Designing a Binder for a MATH Domain, One Mutation at a Time

Our target is a MATH domain-containing protein from Brassicaceae, and the sequence shown may be one domain of it.

Target sequence: MEDQKQTSFTFEIDNFSDKEAVISSPTFSSGGCKWYVKVYPKGDLVDDHLSLYLYVANPESLRLGWKRRASFSFALLNESGKELFRTVELSCILFCAQFSSWGLPKALPLKKLQEKGFLEKNKLRVKVEVKVVEVVDQGDVTGKETYDYNGFQVLYIKISSYH

Starting binder sequence: DILEQFWDQLERQLWEQLSAIAKRHGLSRSELKSLFKKYSSQLYSIFLLIVAAYFAGGDDSDSEDAILVAIQDDIQEHIIQFVADVERRFDQ

The two are predicted to dock like this:
Amino acid sequence: MEDQKQTSFTFEIDNFSDKEAVISSPTFSSGGCKWYVKVYPKGDLVDDHLSLYLYVANPESLRLGWKRRASFSFALLNESGKELFRTVELSCILFCAQFSSWGLPKALPLKKLQEKGFLEKNKLRVKVEVKVVEVVDQGDVTGKETYDYNGFQVLYIKISSYH
Amino acid sequence: DILEQFWDQLERQLWEQLSAIAKRHGLSRSELKSLFKKYSSQLYSIFLLIVAAYFAGGDDSDSEDAILVAIQDDIQEHIIQFVADVERRFDQ
């Protein structure tokens, strides 16, 4: 089992109660890759949750067939840096050109942000922890075998290759 | 639980990609919402098929983690192909 380095990155959003549009964190490095976080203070696709996503930075600058496999989670901190809430870990997620961001549309109900500690001095304090487990700098993009399901092409399931 | 959380992300991915198709082909917001409703239902059916197939093997804890990673990878490949198939229909 290889030991993979985990990176913790923390940022703050000032004047959080006034924020309505999506907010991007500074870019940070983990596993030799560049990342950033998007925060939807009023939700993305929902309107009653905070949404949090991890993005591969500048994916258009990467070589064709690039992939990054990473596990990650988010935490919300109080002013002293104590974790008040931590999301489930999204484990071994594959980032690629078609899926250059992943995260939680329903990370935390907005009502819960009103509880003590979350919005001290009208700031939201977000920590992301990222463990990059695999990096592919370029790859093969050849097609896969499929079958038809209600007019939709579906990949064959390769259960036999597991055992 | 973890599969429900993953479905929420897949649904977000579908919306993002259908929105891009709608922009490229000049679809109205009403047309986009109709496409999303239709294809979200189809994708969910495929998601359930993949989950059922992987868990039909009956596995213990260590193989369960490997199965969940394999489910994630297979579904991402299906979404890539699904979105390509959807857009191909507008190119005709």

Every structure and every binding effect I describe today is computed, not measured at the bench.

1. The first candidate carries one mutation, E87D, on helix 3 of the binder. Glu87 has no steady contact with the target, so we are swapping one acidic side chain for a slightly shorter one away from the interface proper. The E87D variant is predicted to bind about as strongly, and the starting design stays the best design so far. Asp87 finds no steady partner either. The binder's placement does change, and its Arg24 now forms a salt bridge with the target's Asp148 and a hydrogen bond to that residue's backbone. The likely reason for the flat result is simple: the charge is kept, and neither version works directly on the target.

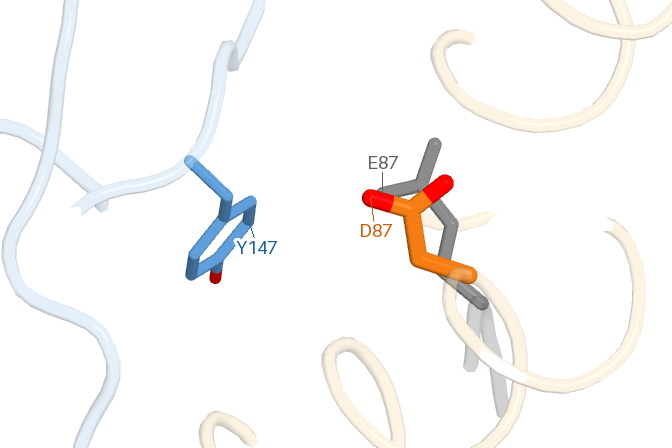
E87D with the old binder laid onto the new pose, showing the old side chain in gray, the new one in orange and the target's Tyr147 in blue. These views use one predicted model apiece and draw its polar contacts as dashes; only those that persist from model to model count as bonds in the text.

2. Next comes D74E, also on helix 3. Asp74 makes no steady contact with the target, and this time the acidic side chain gets longer rather than shorter. With D74E, the predicted hold of the binder on the target is essentially unchanged, so Asp74 stays. Glu74 does not reach a steady contact. Elsewhere, the binder's Val69 comes to rest against the target's Cys92, but that extra touch brings no clear predicted gain. Again the charge is the same before and after, which probably explains why so little happens.

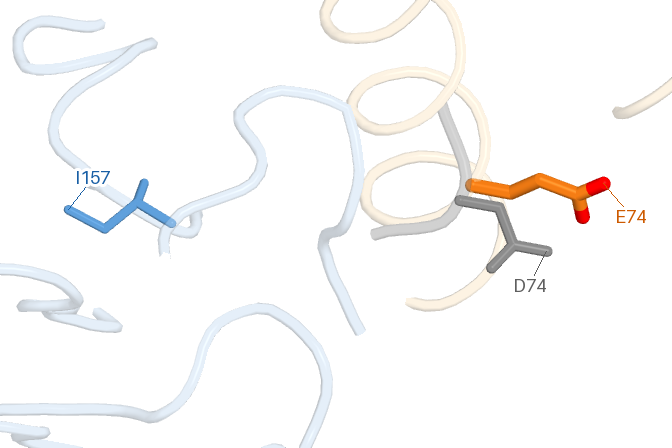
Close-up of D74E, with the target's Ile157 drawn.

3. Now we move to a residue that does touch the target. Ile80, on helix 3, sits against the target's Gln98 and Phe99, and the mutation is I80V, which trims a greasy side chain. I80V makes predicted binding no different in any clear way, and Ile80 stays in the best design so far. Val80 still meets both Gln98 and Phe99, and the binder's Gln5 gains a contact with Val88 of the target. I infer that valine, being greasy too, is enough to keep this modest contact going.

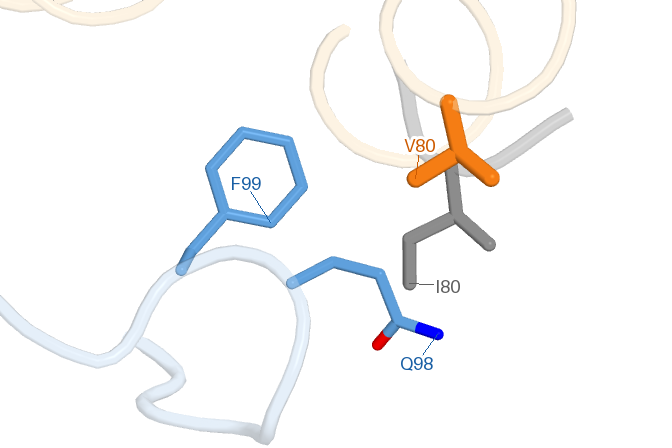
Close-up of I80V, with the target's Gln98 and Phe99 drawn.

4. This candidate has two mutations on helix 3, A70L + Q76Y. Ala70 has no steady target contact. Gln76 lies against two large aromatic residues of the target, Phe99 and Trp102. The predicted outcome of A70L + Q76Y: it destabilizes the complex with the target, and neither mutation is kept. That is a surprise if you only count contacts. Tyr76 keeps both aromatic neighbors, adds Leu94, and hydrogen-bonds to Trp102 and to the backbone of Leu94. Leu70 still touches nothing steadily. One visible loss is the salt bridge between the binder's Asp73 and the target's Arg69, which may be part of the cost. With two mutations together, we can't say which one does the harm.

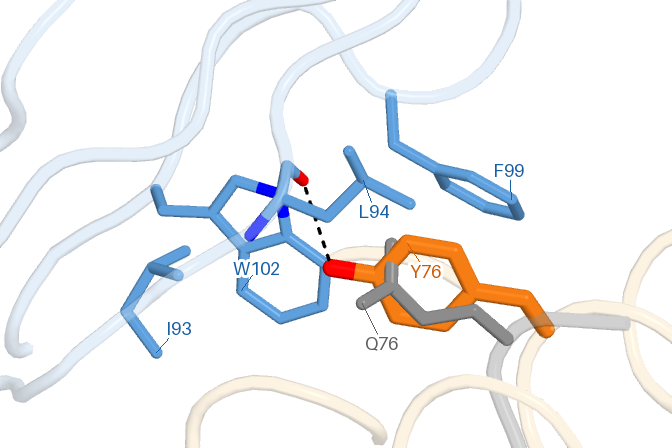
Q76Y with the old binder laid onto the new pose, and the target's Ile93, Leu94, Phe99 and Trp102 drawn.

5. Another pair: R12Y on helix 1 and I80F on helix 3. Arg12 is a busy residue. It forms a salt bridge with the target's Asp44, lies along Leu45 and Tyr53, and hydrogen-bonds to Tyr55 and Ser101. Ile80, as we have seen, meets Gln98 and Phe99. Assessed together, R12Y + I80F is predicted to underperform the best design so far, and both original residues stay. Tyr12 touches Tyr53 and Pro105 and keeps a hydrogen bond to Ser101, but it has no positive charge to offer Asp44. Phe80 meets Gln98 and Tyr147 and lets go of Phe99. The lost charge pairing is a reasonable suspect, though the pair does not isolate it.

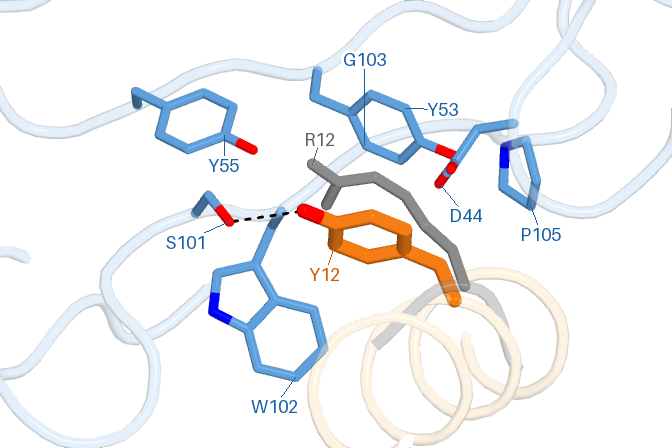
R12Y with the old binder laid onto the new pose, and the target's Asp44, Tyr53, Tyr55, Ser101, Trp102, Gly103 and Pro105 drawn.

6. We return to Arg12 with R12H, joined by its neighbor in Q13R, so both mutations are on helix 1. Arg12 has the contacts I just described. Gln13 rests against Phe99 and Trp102 and hydrogen-bonds to the backbone of Ser101. With R12H + Q13R in place, the binder is predicted to take hold of the target far less readily, and both mutations are dropped. The model can't place this candidate on the target reliably, so there are no new contacts to interpret. One plausible contribution is that histidine is mostly uncharged near neutral pH, and so is a poor replacement for arginine opposite Asp44. How much of the damage belongs to position 13 remains open.

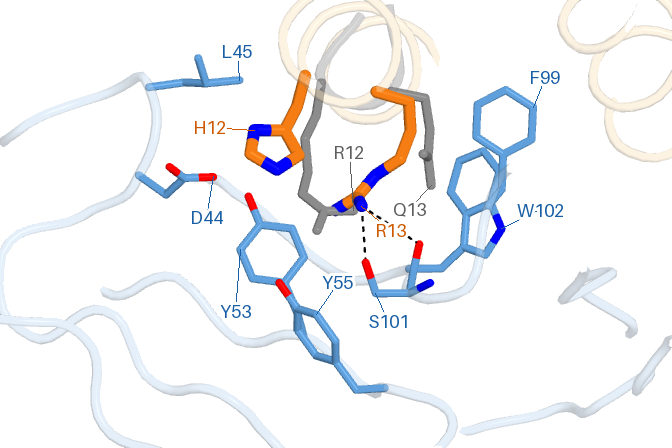
Close-up of R12H + Q13R, with the target's Asp44, Leu45, Tyr53, Tyr55, Phe99, Ser101 and Trp102 drawn.

7. Here we have Q17H on helix 1 and F55R on helix 2. Gln17 hydrogen-bonds to the backbone of the target's Gln98. Phe55 has no steady contact with the target. The Q17H + F55R variant is predicted to bind more strongly, so both mutations are carried forward. His17 keeps the bond to the Gln98 backbone, and also lies against Gln98 and Tyr149 and hydrogen-bonds to Tyr149. Arg55 still has no steady partner on the target. The binder's Gln72 and Val69 pick up contacts around Ser91, Cys92 and Ile93, while Gln9 leaves Leu90. An aromatic, polar ring beside a tyrosine is a sensible match, but F55R came along too, so the credit stays shared.

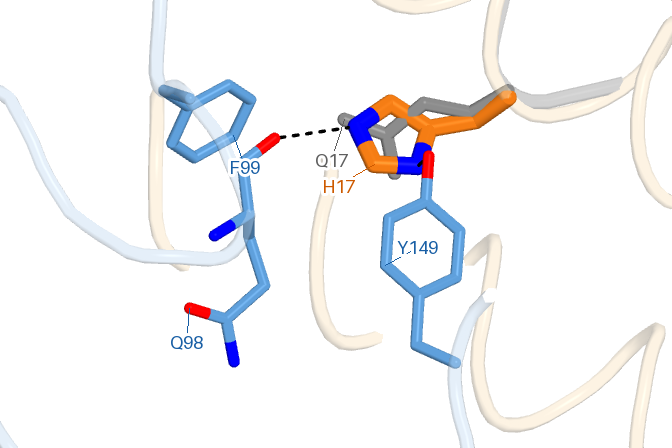
Q17H with the old binder laid onto the new pose, and the target's Gln98, Phe99 and Tyr149 drawn.

8. From that new best, we try I2F on helix 1 and L68V on helix 3. Ile2 only grazes the target's Val88, and Leu68 has equally faint contact with Leu90, Ser91 and Ile93. With I2F + L68V, the predicted hold on the target stays about the same, and neither mutation is adopted. Phe2 makes a firmer contact with Val88, while the smaller Val68 has no steady touch. The binder's Glu77 also comes up against Ile159. A small gain at one end and a small loss at the other may be canceling out, but the pair can't prove it.

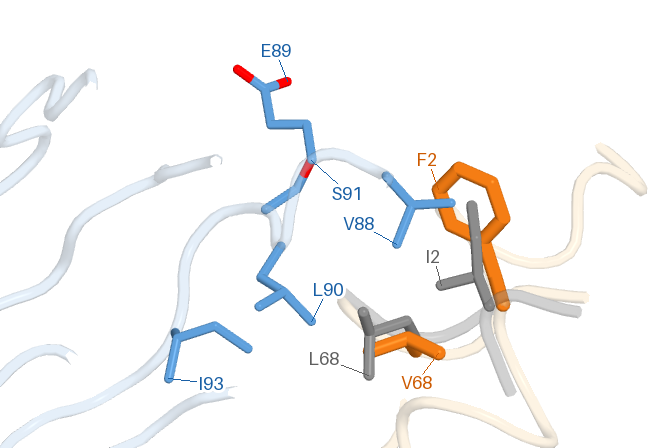
Close-up of I2F + L68V, with the target's Val88, Glu89, Leu90, Ser91 and Ile93 drawn.

9. A single mutation now, D85N on helix 3. Asp85 has no steady contact with the target, and the change removes its negative charge while hardly altering its size. D85N makes predicted binding no different in any clear way, and Asp85 remains. Asn85 is just as idle at the interface. The binder's Ala20 gains a contact with Tyr149. It seems that a charge at this position matters little to the target.

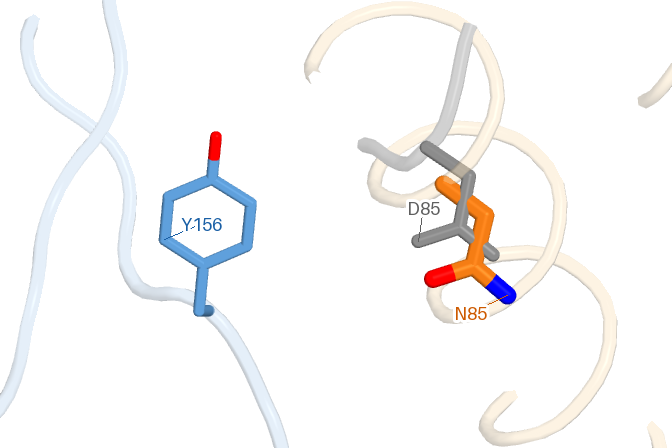
Close-up of D85N, with the target's Tyr156 drawn.

10. Further along helix 3 is Arg88, which hydrogen-bonds to the target's Tyr156. The mutation is R88V, replacing a long, charged side chain with a short, greasy one. The predicted outcome of R88V: it leaves the complex with the target about as stable as before, and Arg88 stays. Val88 of the binder has only a faint touch on Tyr156, so the hydrogen bond is gone. Meanwhile the binder's Asp8 forms a salt bridge with the target's Lys106. That new charge pairing may make up for the lost bond.

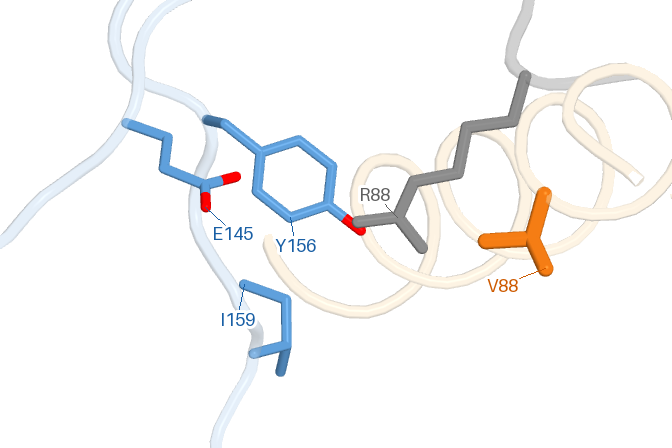
Close-up of R88V, with the target's Glu145, Tyr156 and Ile159 drawn.

11. Back to position 80 on helix 3, where Ile80 still sits against Gln98 and Phe99. The mutation is I80L, the same atoms in a different shape. Assessed on its own, I80L is predicted to outperform the best design so far, and it becomes part of it. Leu80 keeps Gln98 and Phe99 and also reaches Ile157. This is a single mutation, so the predicted gain belongs to it. The likely reason is extra greasy contact with the target, with no change in charge.

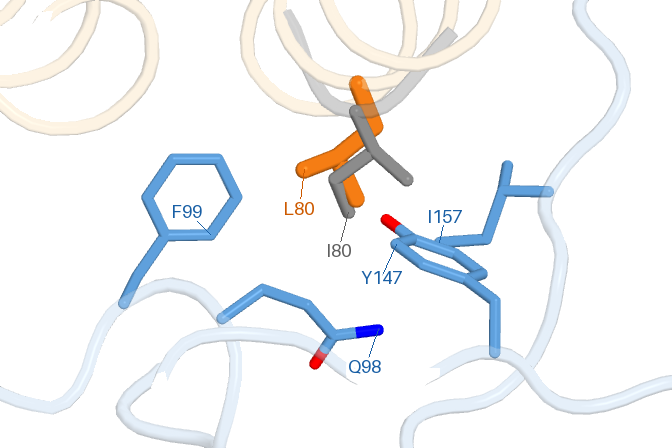
Close-up of I80L, with the target's Gln98, Phe99, Tyr147 and Ile157 drawn.

12. The next candidate pairs Q5E on helix 1 with E77R on helix 3. Gln5 lies against the target's Val88 and Leu104, and Glu77 is only in marginal contact with Ile157. With Q5E + E77R, the binder is predicted to hold the target less readily, and both mutations are left behind. The contacts hardly explain it: Glu5 still meets Val88 and Leu104, and Arg77 just brushes Ile159 instead of Ile157. One possibility is that glutamate brings a full negative charge to a greasy spot, but E77R reverses a charge as well, and we can't separate them.

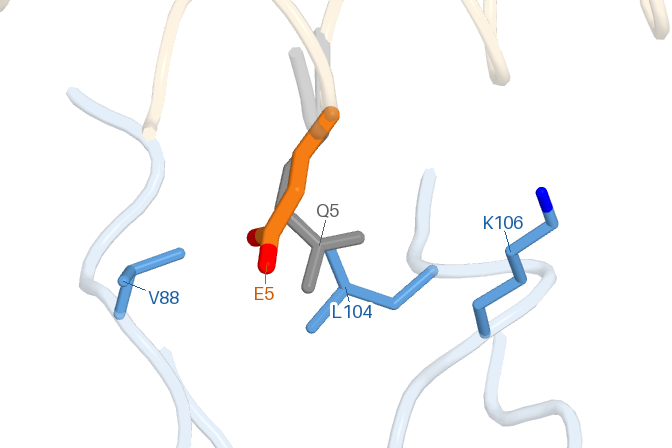
Close-up of Q5E, with the target's Val88, Leu104 and Lys106 drawn.

13. Now Q76H, a lone mutation on helix 3. Gln76 is the residue resting against the aromatic pair, Phe99 and Trp102. The Q76H variant is predicted to bind less strongly, and Gln76 keeps its place. His76 touches the same two aromatic residues, so the local contacts don't account for the drop. Away from the mutation, the binder's Arg12 loses its contact with Pro105. Perhaps a ring is simply less comfortable here than the flexible glutamine, which would also be consistent with the earlier tyrosine candidate.

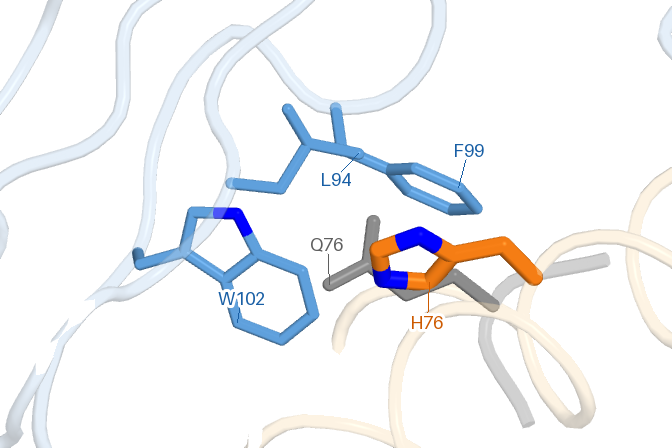
Close-up of Q76H, with the target's Leu94, Phe99 and Trp102 drawn.

14. This candidate cuts two helix 1 side chains right back: Q5A + Q9G. Gln5 lies on Val88 and Leu104. Gln9 rests on Trp102 and Gly103 and hydrogen-bonds to the backbone of Gly103. With Q5A + Q9G, the predicted hold of the binder on the target tightens, and both mutations are carried forward. Yet the contacts get thinner. Ala5 has only light contact with Val88, Leu90 and Leu104, Gly9 has the same with Trp102, Gly103 and Pro105, and Arg12 lets go of Pro105. So the contacts don't explain the gain. One guess is that removing polar side chains from largely greasy surroundings helps, but neither mutation is tested alone.

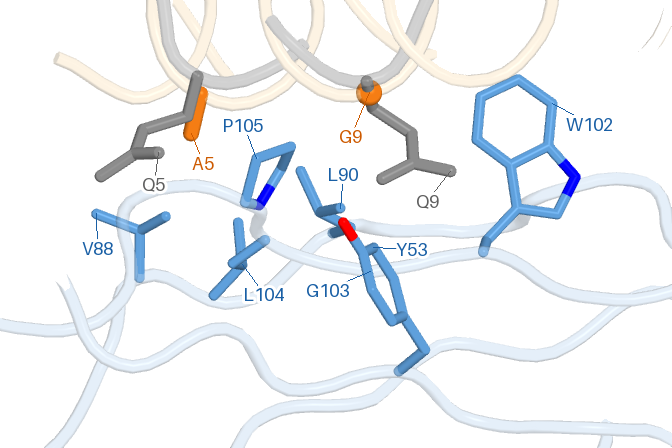
Close-up of Q5A + Q9G, with the target's Tyr53, Val88, Leu90, Trp102, Gly103, Leu104 and Pro105 drawn.

15. We try I2R on helix 1 with L80V on helix 3. Ile2 now sits properly against Val88, and Leu80 meets Gln98, Phe99 and Ile159. Together, I2R + L80V makes predicted binding weaker, so Ile2 and Leu80 both stay. Arg2 only skims Val88, Glu89 and Ser91. Val80 holds on to Phe99 but loses Gln98 and Ile159. The binder's Leu68 and Gln72 also lose contacts, with Leu90 and with the Ser91 backbone. The shared theme is probably lost greasy contact, though the two mutations can't be told apart.

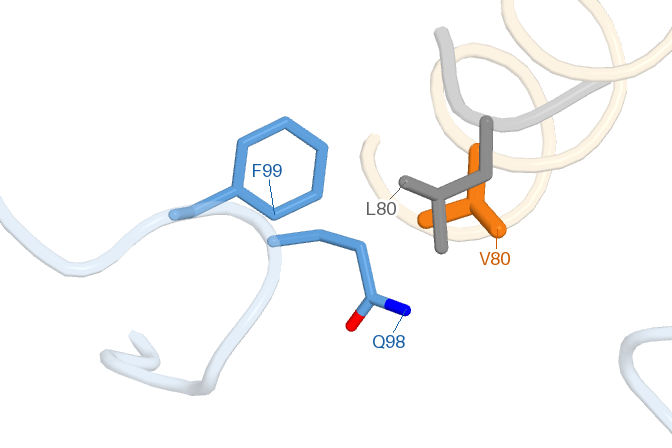
L80V with the old binder laid onto the new pose, and the target's Gln98 and Phe99 drawn.

16. Next is R24K on helix 1. Arg24 has slight contact with the target's Asp148, Tyr149 and Asn150. The predicted outcome of R24K: it leaves the complex with the target about as stable as before, and Arg24 remains. Lys24 makes no steady contact at all. Both side chains are positively charged, and the original contact was faint, so there was probably little to lose.

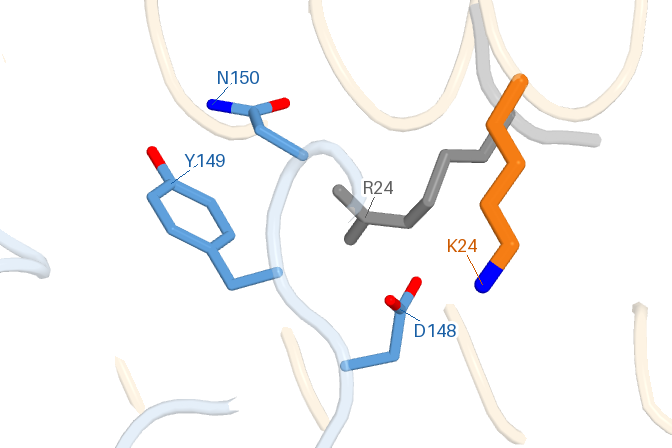
Close-up of R24K, with the target's Asp148, Tyr149 and Asn150 drawn.

17. And then D65S on helix 3. Asp65 hydrogen-bonds to the target's Ser91. Assessed alone, D65S is predicted to perform much like the best design so far, and Asp65 stays. Ser65 keeps a hydrogen bond to Ser91, and the binder's Leu68 gains a contact with Ile93. The likely reason is that either polar side chain can serve Ser91, with no need for the negative charge.

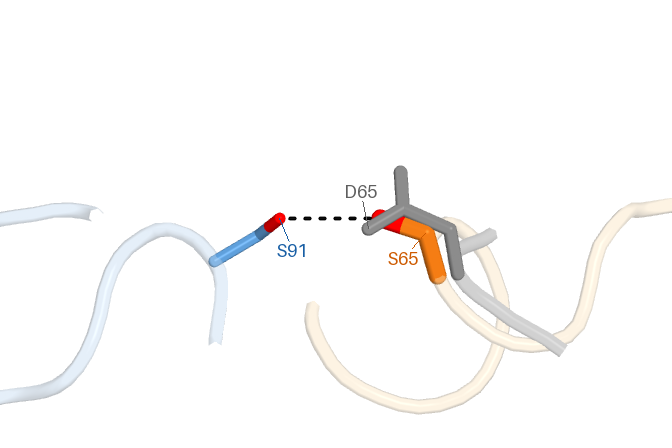
Close-up of D65S, with the target's Ser91 drawn.

So the overall best is the candidate from paragraph 14, which combines Q17H, F55R, I80L, Q5A and Q9G. It is predicted to bind far better than the starting design.

Final binder sequence: DILEAFWDGLERQLWEHLSAIAKRHGLSRSELKSLFKKYSSQLYSIFLLIVAAYRAGGDDSDSEDAILVAIQDDIQEHILQFVADVERRFDQ

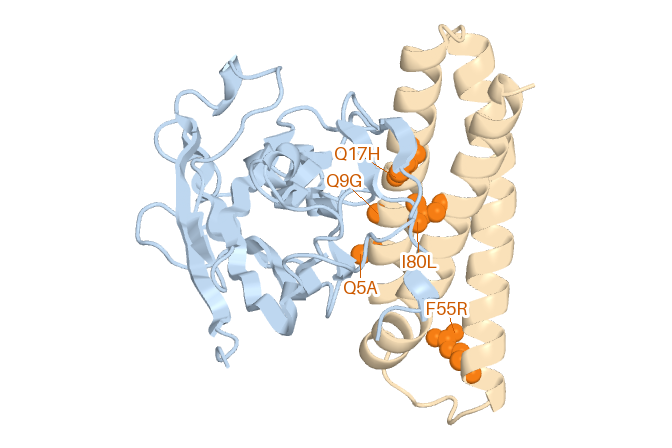
The whole final complex, with the target in pale blue, the binder in pale orange, and the side chains that differ from the start as orange spheres.

What does this target want from a binder? The predictions favor two helices working together. On helix 1, Phe6, Leu10 and Gln13 gather around the target's Trp102, and Trp15 covers Leu45. On helix 3, Gln72 reaches the backbone of Ser91 and Cys92, Asp73 pairs with Arg69, and Ile79 meets Phe99. Most of these were never mutated, so their importance is read from contacts alone.

The tested positions say more. Position 80 suits a greasy side chain, the only kind tried there, and leucine is the predicted favorite: isoleucine and valine were level with each other early on, while phenylalanine and the later return to valine came in weaker pairs. Position 76 favors glutamine over histidine, and perhaps over tyrosine, which was tested only in a pair. Position 12 seems to want arginine, near Asp44, Tyr55 and Ser101, since both replacements sat in weaker candidates. Position 17 suits histidine beside Tyr149, with its credit shared. At positions 5 and 9, small side chains are favored as a pair, and a negative charge at 5 may be a risk.

What the predictions advise against, then, is giving up arginine at 12, putting rings at 76, or judging a candidate by its number of contacts. The small changes tried at 24, 65, 74, 85 and 87 appear to matter little.